# Mutations in a minibinder against a DUF2812 domain-containing protein

The target was a DUF2812 domain-containing protein from Bacillaceae.

Target sequence: MIERKKIRKWFWAWDDQKEEVWLQKMAQEGWILEDYRWFKYTFKAATPSKMVYRLDHQMGFPDRSYFDLFDMDGWHLVSSFGGWYYFCKEDDGTDKLEIFTDVQSRAAKYIRLSNYLLFVLAMYGLSLWPSVLMSSNGLPIWAEGSIAAPITILSIFGIYMLRRKAKKLKELVI

Starting binder sequence: GILSLEELIELTKELIKMDTKYLKEVEENKKSGKGDKKINEIFIFFFKFRIIIYKILLDFFEHLYEDEQ

Predicted starting complex, target first:
Amino acid sequence: MIERKKIRKWFWAWDDQKEEVWLQKMAQEGWILEDYRWFKYTFKAATPSKMVYRLDHQMGFPDRSYFDLFDMDGWHLVSSFGGWYYFCKEDDGTDKLEIFTDVQSRAAKYIRLSNYLLFVLAMYGLSLWPSVLMSSNGLPIWAEGSIAAPITILSIFGIYMLRRKAKKLKELVI
Amino acid sequence: GILSLEELIELTKELIKMDTKYLKEVEENKKSGKGDKKINEIFIFFFKFRIIIYKILLDFFEHLYEDEQ
């Protein structure tokens, strides 16, 4: 029986690099990521290893060519959930240069995520219409507003952080 | 003043409960043929969407609460 370990941990969309570092650390401690769902990570016991993880986000269902690009560069898909794709490969210690396309790909990811957050925020705002129309004996509007305010503030902050990260990456290429 | 984390957790739970009630009402209307067919489908979509958002938020608030302990 392979021993398994489940950890609940929270990472924001703009914390993708922190998540990648944490997964690498877990692999060095003998825990290889097997599955991710709803902020819960399932690890299996394995020989401690130096793994590099890369997280990517795609809206919709990408076709085979997307996965083939990662496979051709040596990346193995570990798990996917909610449009997030978790790739890994073994670090052999020879990787001394970030290639230009990796920086550009990372910047594009942050822009896509910021656009997704904007879309979700717009959809949330539109969803208030059905709630108001159905609310005859429900919670007062101030109660809904009390929860809507942190959602809105966090979404705007997330959009700002992701756009700023994308801008900084683009400036490094110039 | 400002709502405590426990109050935010409870309020989020209440919003999930109410939206679940509204979802059931709209699903019953669709099943029985009451109201505009297209409006019912739009409402079902939005209430499901809202429930997902509030469950994510609830999980975040509960995570913060556990860290505070």
């Amino acid at each position: 029986m392979i021993e398994r370990k489940k950890i609940r941990k929270w990472f924001w969309a703009w914390d993708d690099q922190k998540e990648e570092v944490w997964l690498q650390k877990m692999a060095q401690e003998g825990w290889i990521l097997e599955d991710y769902r709803w902020f819960k990570y399932t690890f299996k016991a394995a020989t401690p290893s130096k793994m590099v993880y890369r997280l990517d986000h795609q809206m919709g269902f990408p076709d085979r060519s997307y996965f083939d690009l990662f496979d051709m560069d040596g990346w193995h898909l570990v798990s996917s959930f909610g449009g997030w794709y978790y790739f890994c490969k073994e670090d052999d210690g020879t990787d001394k240069l970030e290639i230009f396309t990796d920086v550009q790909s990372r910047a594009a990811k942050y822009i896509r995520l910021s656009n997704y957050l904007l879309f979700v925020l717009a959809m949330y705002g539109l969803s208030l219409w059905p709630s108001v129309l159905m609310s005859s004996n429900g919670l007062p509007i101030w109660a809904e507003g009390s929860i809507a305010a942190p959602i809105t503030i966090l979404s705007i902050f997330g959009i700002y952080m992701l756009r700023r990260k994308a801008k900084k990456l683009k400036e490094l290429v110039i | 003043g400002i709502l405590s984390l426990e109050e935010l957790i409870e309020l989020t739970k209440e919003l999930i409960k109410m939206d679940t009630k509204y979802l059931k009402e709209v699903e019953e209307n669709k099943k029985s043929g009451k109201g505009d067919k297209k409006i019912n489908e739009i409402f079902i979509f939005f209430f499901k969407f809202r429930i997902i958002i509030y469950k994510i938020l609830l999980d975040f608030f509960e995570h913060l609460y556990e860290d505070e302990q």

All structures and outcomes described here are computed predictions, and none was tested by experiment.

## Round 1: F43A and F47L

F43A and F47L, in helix 2, made the starting design far less likely to bind, by the model. Both phenylalanines had rested against target Pro130 and Met134, with binder Phe47 also reaching target Ser131. Neither replacement held a steady contact, suggesting that smaller side chains could not cover this largely nonpolar patch. The starting design remained the running best.

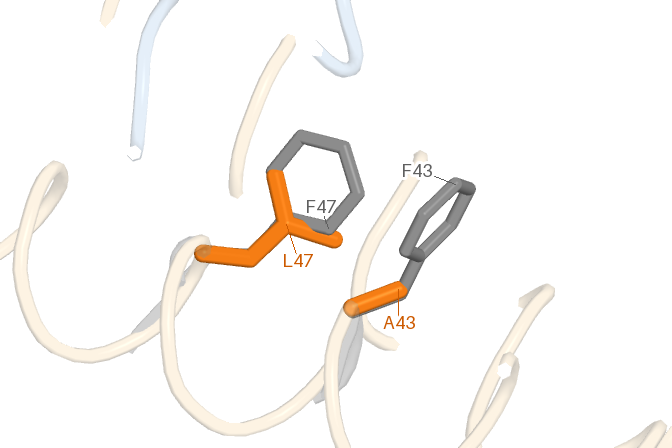
F43A and F47L, with the old binder overlaid on the new pose, old side chains gray and new ones orange; target residues, blue elsewhere, are too distant to appear. Each close-up shows one of several predicted models, with close polar atoms joined by dashes; some don't hold up in repeat predictions, and the text doesn't count them.

## Round 2: T12Y and E25L

The helix 1 mutations T12Y and E25L were disfavored by the calculation and dropped. Despite its size, binder Tyr12 only grazed target Ile147 and Ile151, while Leu25 made less contact with target Met134 than Glu25 had. The added hydrophobic surface apparently found little to cover.

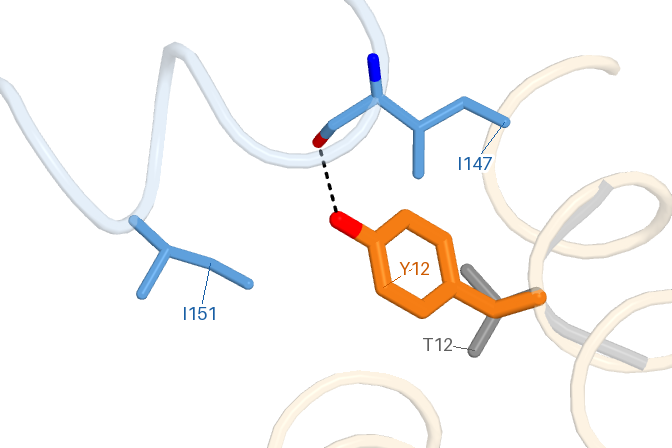
T12Y near target Ile147 and Ile151, with the old binder overlaid on the new pose.

## Round 3: M18V, D19T, F45V and F60W

With M18V, D19T, F45V and F60W, the modelled interface deteriorated, and the set was discarded. Binder Val18 still met target Leu139, but Thr19 lost a marginal contact with target Ser131, and Val45 lost target Met123. Binder Trp60 kept target Trp10 and exchanged Trp12 for Trp38. Binder Tyr54 also lost its hold on target Tyr124 and Ile151, leaving several possible causes.

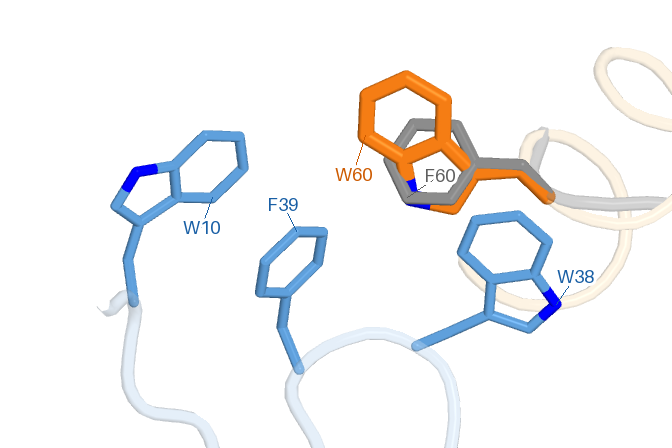
F60W near target Trp10, Trp38 and Phe39, with the old binder overlaid on the new pose.

## Round 4: F43L, F47L, Y54I and F60I

Together, F43L, F47L, Y54I and F60I were strongly disfavored by the calculation and were not kept. Binder Leu43 retained only target Pro130, and Leu47 had no stable partner. Binder Ile54 touched target Tyr124 without the former hydrogen bond, and Ile60 reached only target Trp10. Replacing four rings with smaller aliphatic groups probably removed too much packing.

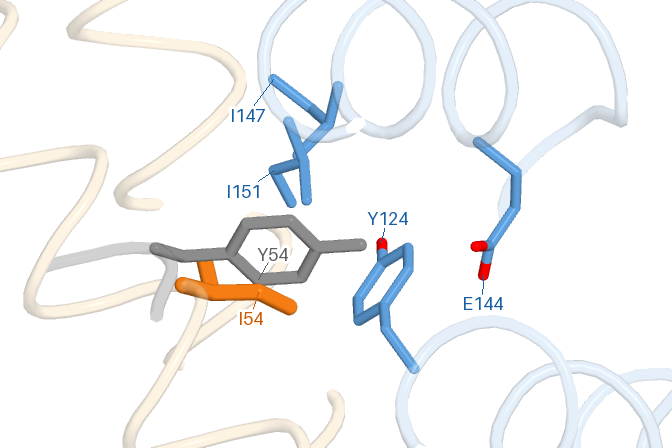
Y54I with target Tyr124, Glu144, Ile147 and Ile151.

## Round 5: E14F and Y22N

E14F and Y22N, in helix 1, were predicted to boost binding and gave a new running best. Binder Glu14 had only brushed target Leu139, whereas Phe14 lay against both Leu139 and Pro140. Binder Asn22 preserved the tyrosine's contact with target Met134. A ring plausibly suited the nonpolar loop residues better than a carboxylate, although neither mutation was tried alone.

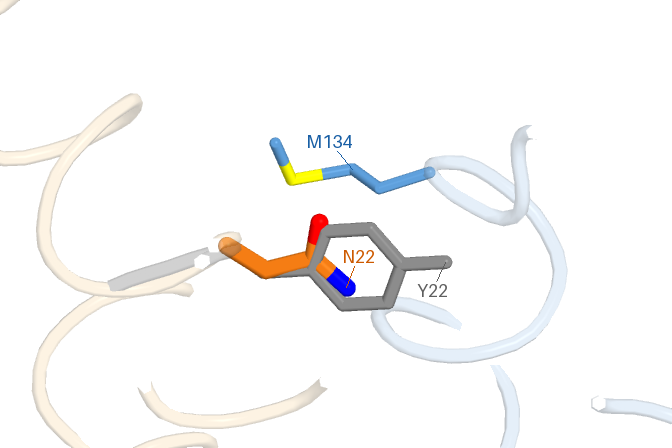
Y22N beside target Met134, with the old binder overlaid on the new pose.

## Round 6: F47N and H63T

After F47N and H63T, the modelled interface deteriorated sharply, so the round 5 design stood. The binder's small, polar Asn47 lost all of the ring's contacts with target Pro130, Ser131 and Met134. Binder His63 had hydrogen-bonded to the backbone of target Arg37 and leaned on Trp38; Thr63 merely skimmed target Arg8 and Trp10. Either loss could have contributed.

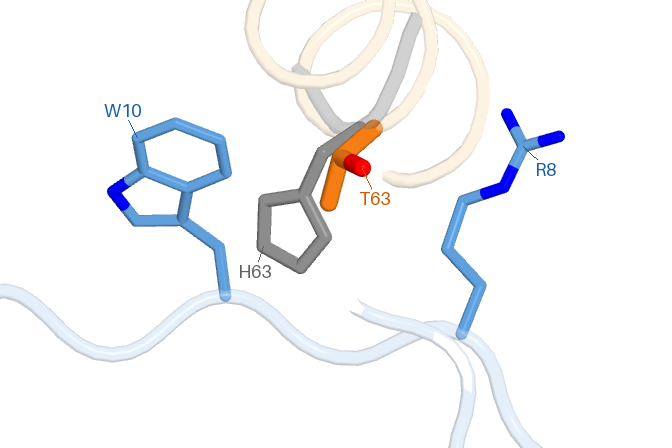
H63T near target Arg8 and Trp10, with the old binder overlaid on the new pose.

## Round 7: L3V, L8V, N22R and F49L

L3V, L8V, N22R and F49L were predicted to diminish binding and were set aside. Binder Arg22 gained a hydrogen bond to target Ser131 and a salt bridge to Glu144. However, binder Leu49 kept only target Met123, where Phe49 had also spanned Val120 and Tyr124. Binder positions 3 and 8 were peripheral before and after, so the lost aromatic packing may have outweighed the polar gains.

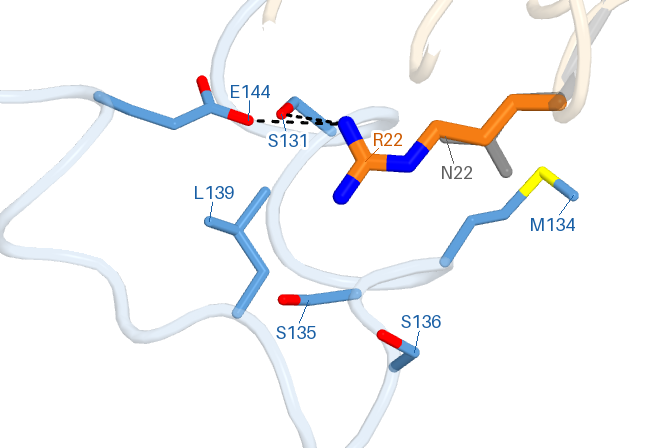
N22R with target Ser131, Met134, Glu144 and their neighbors.

## Round 8: F47L and R50H

The pair F47L and R50H left the design less likely to bind, by the model, and was rejected. Binder Leu47 reached only target Pro130. Binder Arg50 had hydrogen-bonded to target Ser127 and Ser131 and formed a salt bridge with Glu144. His50 instead hydrogen-bonded to that glutamate and contacted target Tyr124, Ser127 and Leu128. A mostly neutral histidine probably replaced the charge pair only in part.

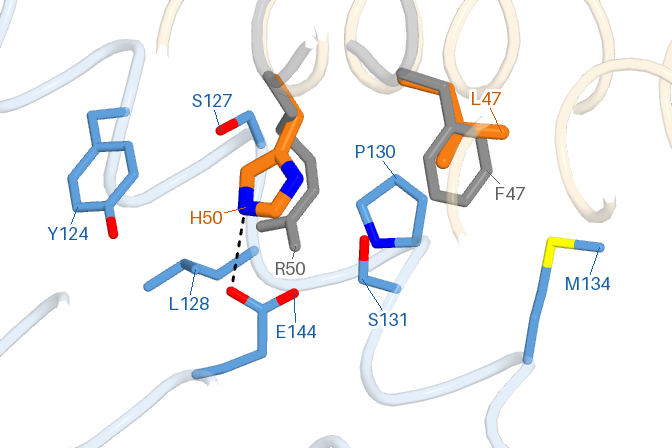
R50H and F47L with target residues including Ser127, Pro130, Met134 and Glu144.

## Round 9: I53L and Y54F

With I53L and Y54F, the modelled interface improved, and both entered the running best. Binder Leu53 settled against target Val120 and Tyr124, whereas Ile53 had scarcely reached Val120. Binder Phe54 gave up hydrogen bonds to target Tyr124 and Glu144 and kept only light contacts. Better nonpolar packing at position 53 may have compensated, but the two effects were not separated.

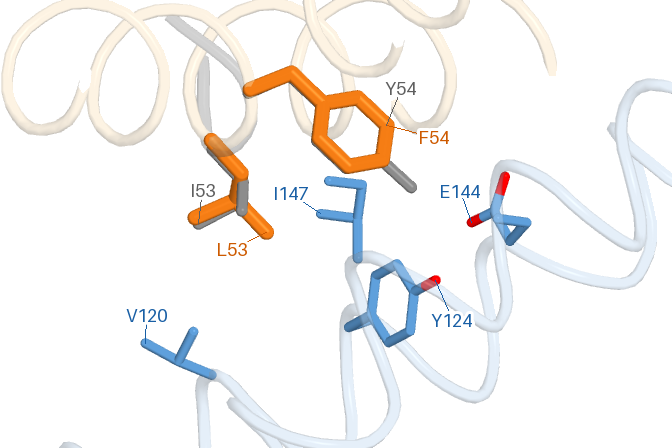
I53L and Y54F with target Val120, Tyr124, Glu144 and Ile147.

## Round 10: L11I, F46L, L57I and H63S

L11I, F46L, L57I and H63S were favored by the calculation and carried forward. Binder Ile11 lost target Trp142 and Leu46 lost target Met123, though both kept their other partners. Binder Ile57 added target Ile147 to its contact with Ile151. Binder Ser63 lost target Lys40 but bonded to target Arg8 through its backbone as well as its side chain. The gains at positions 57 and 63 may have offset the losses.

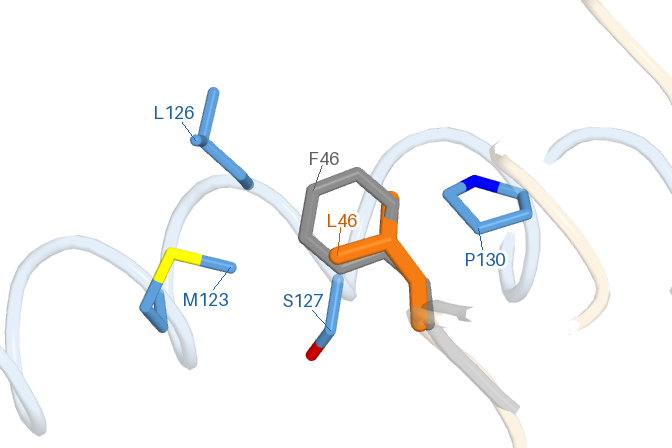
F46L with target Met123, Leu126, Ser127 and Pro130.

## Round 11: F49Y and F60L

F49Y and F60L left predicted binding essentially unchanged, and the round 10 design was retained. Binder Tyr49 still covered target Met123 and Tyr124, and traded packing against Val120 for a hydrogen bond to its backbone. Binder Leu60 kept target Trp38 but lost Phe39. The mutations may have been individually neutral or may have cancelled out.

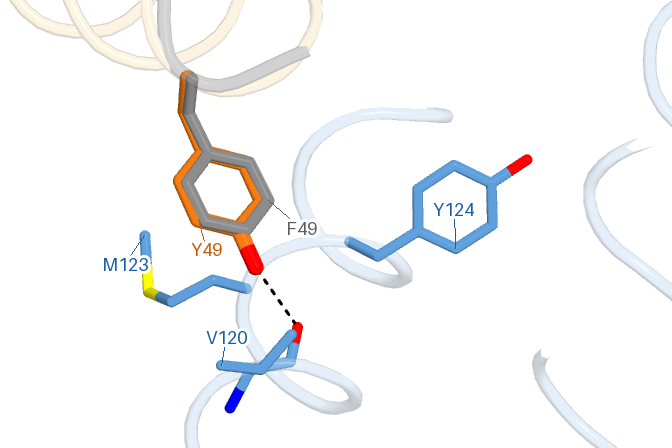
F49Y with target Val120, Met123 and Tyr124.

## Round 12: R50Y and S63W

R50Y and S63W made the design much less likely to bind, by the model, and were discarded. The variant could not be placed reliably, so its contacts were unknown. Tyrosine lacks the charge that paired binder Arg50 with target Glu144, and tryptophan may have been too bulky where binder Ser63 had met target Arg8.

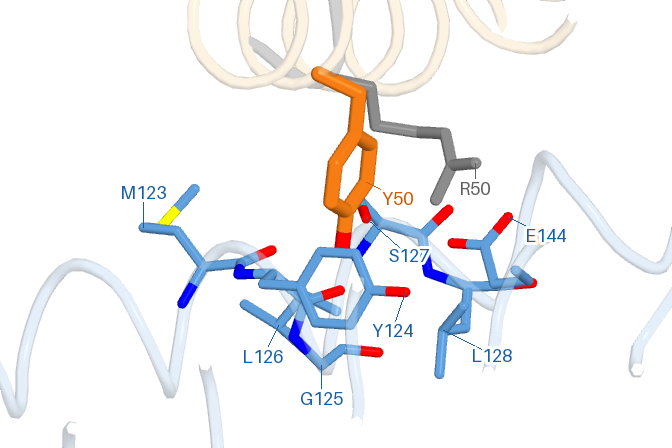
R50Y overlaid on the earlier design's pose, with target Met123 through Leu128 and Glu144.

## Round 13: R50E and F60V

R50E with F60V was heavily disfavored by the calculation, leaving the running best unchanged. Again, no dependable pose emerged. In the previous arrangement, binder Glu50 would have faced the like charge of target Glu144, a plausible source of repulsion. Binder Val60 also offered less surface than phenylalanine for target Trp38 and Phe39.

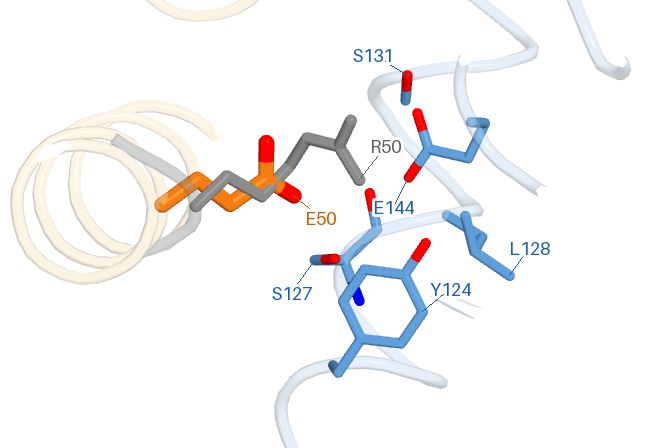
R50E overlaid on the earlier design's pose, with target Tyr124, Ser127, Leu128, Ser131 and Glu144.

## Round 14: I11L, F54N, D59E and S63D

I11L, F54N, D59E and S63D were predicted to diminish binding greatly and were not adopted. Binder Leu11 kept the same partners, but Asn54 lost the ring's packing against target Ile147. Binder Glu59 retained a salt bridge to target Arg37 while losing a hydrogen bond to Trp38. Binder Asp63 replaced hydrogen bonds to target Arg8 with salt bridges to Arg8 and Lys40. These charge pairs apparently could not offset the other changes, including a polar amide at a largely hydrophobic site.

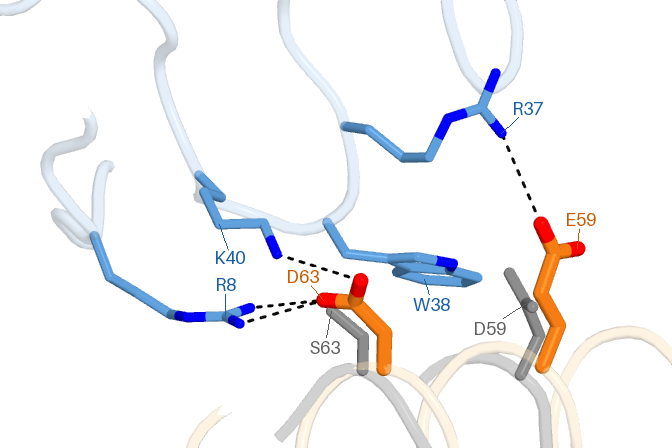
D59E and S63D with target Arg8, Arg37, Trp38 and Lys40.

## Round 15: I11D and N22V

With I11D and N22V, the modelled interface deteriorated, and neither was kept. Binder Asp11 hardly engaged target Ala143 and Ile147, which Ile11 had covered, while Val22 maintained contact with target Met134. A carboxylate beside nonpolar side chains was the likelier cause.

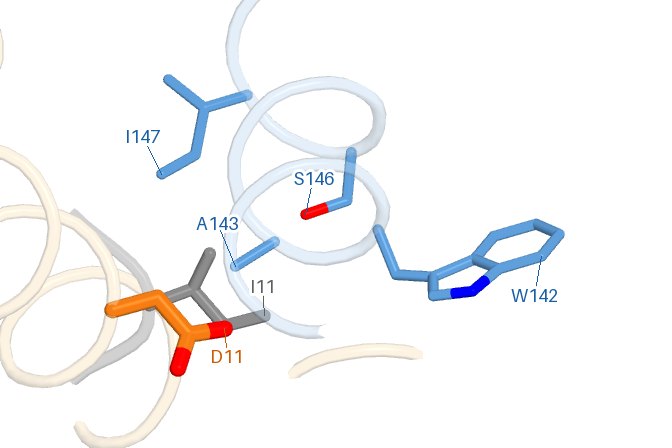
I11D with target Trp142, Ala143, Ser146 and Ile147.

## The resulting design

The round 10 design was the overall best and was far more likely to bind than the start, by the model. It carried L11I, E14F, Y22N, F46L, I53L, Y54F, L57I and H63S, and its interface was predicted with confidence.

Final binder sequence: GILSLEELIEITKFLIKMDTKNLKEVEENKKSGKGDKKINEIFIFLFKFRIILFKIILDFFESLYEDEQ

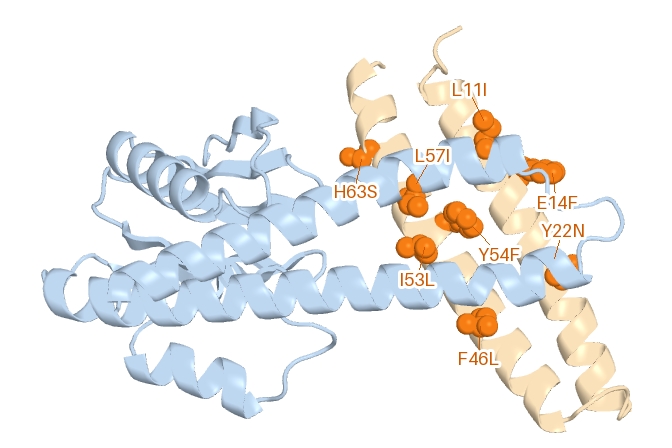
The final complex, with the target pale blue, the binder pale orange and side chains that differ from the start as orange spheres.

## What the predictions favored

The predictions favored a broad hydrophobic face around one positive charge, although mutations always came in groups and individual roles remain inferences. On binder helix 2, Phe43 and Phe47 covered the area around target Pro130, and Arg50 paired with target Glu144. An aromatic ring at binder position 49 and leucine at 53 suited target Tyr124, while binder Phe54 and Ile57 met target Ile147. Rings were not needed everywhere, as leucine was accommodated at binder positions 46 and 60.

On helix 1, the favored design placed nonpolar Ile11 and Phe14 over target Pro140, Ala143 and Ile147. Near the binder's C terminus, Asp59, Ser63 and Asp67 supplied acidic or small polar partners for target Arg8, Arg37 and Lys40.

The calculations argued against shrinking binder Phe43 or Phe47, replacing Arg50, or introducing aspartate at position 11 or asparagine at 54. New salt bridges did not rescue variants that also gave up hydrophobic packing.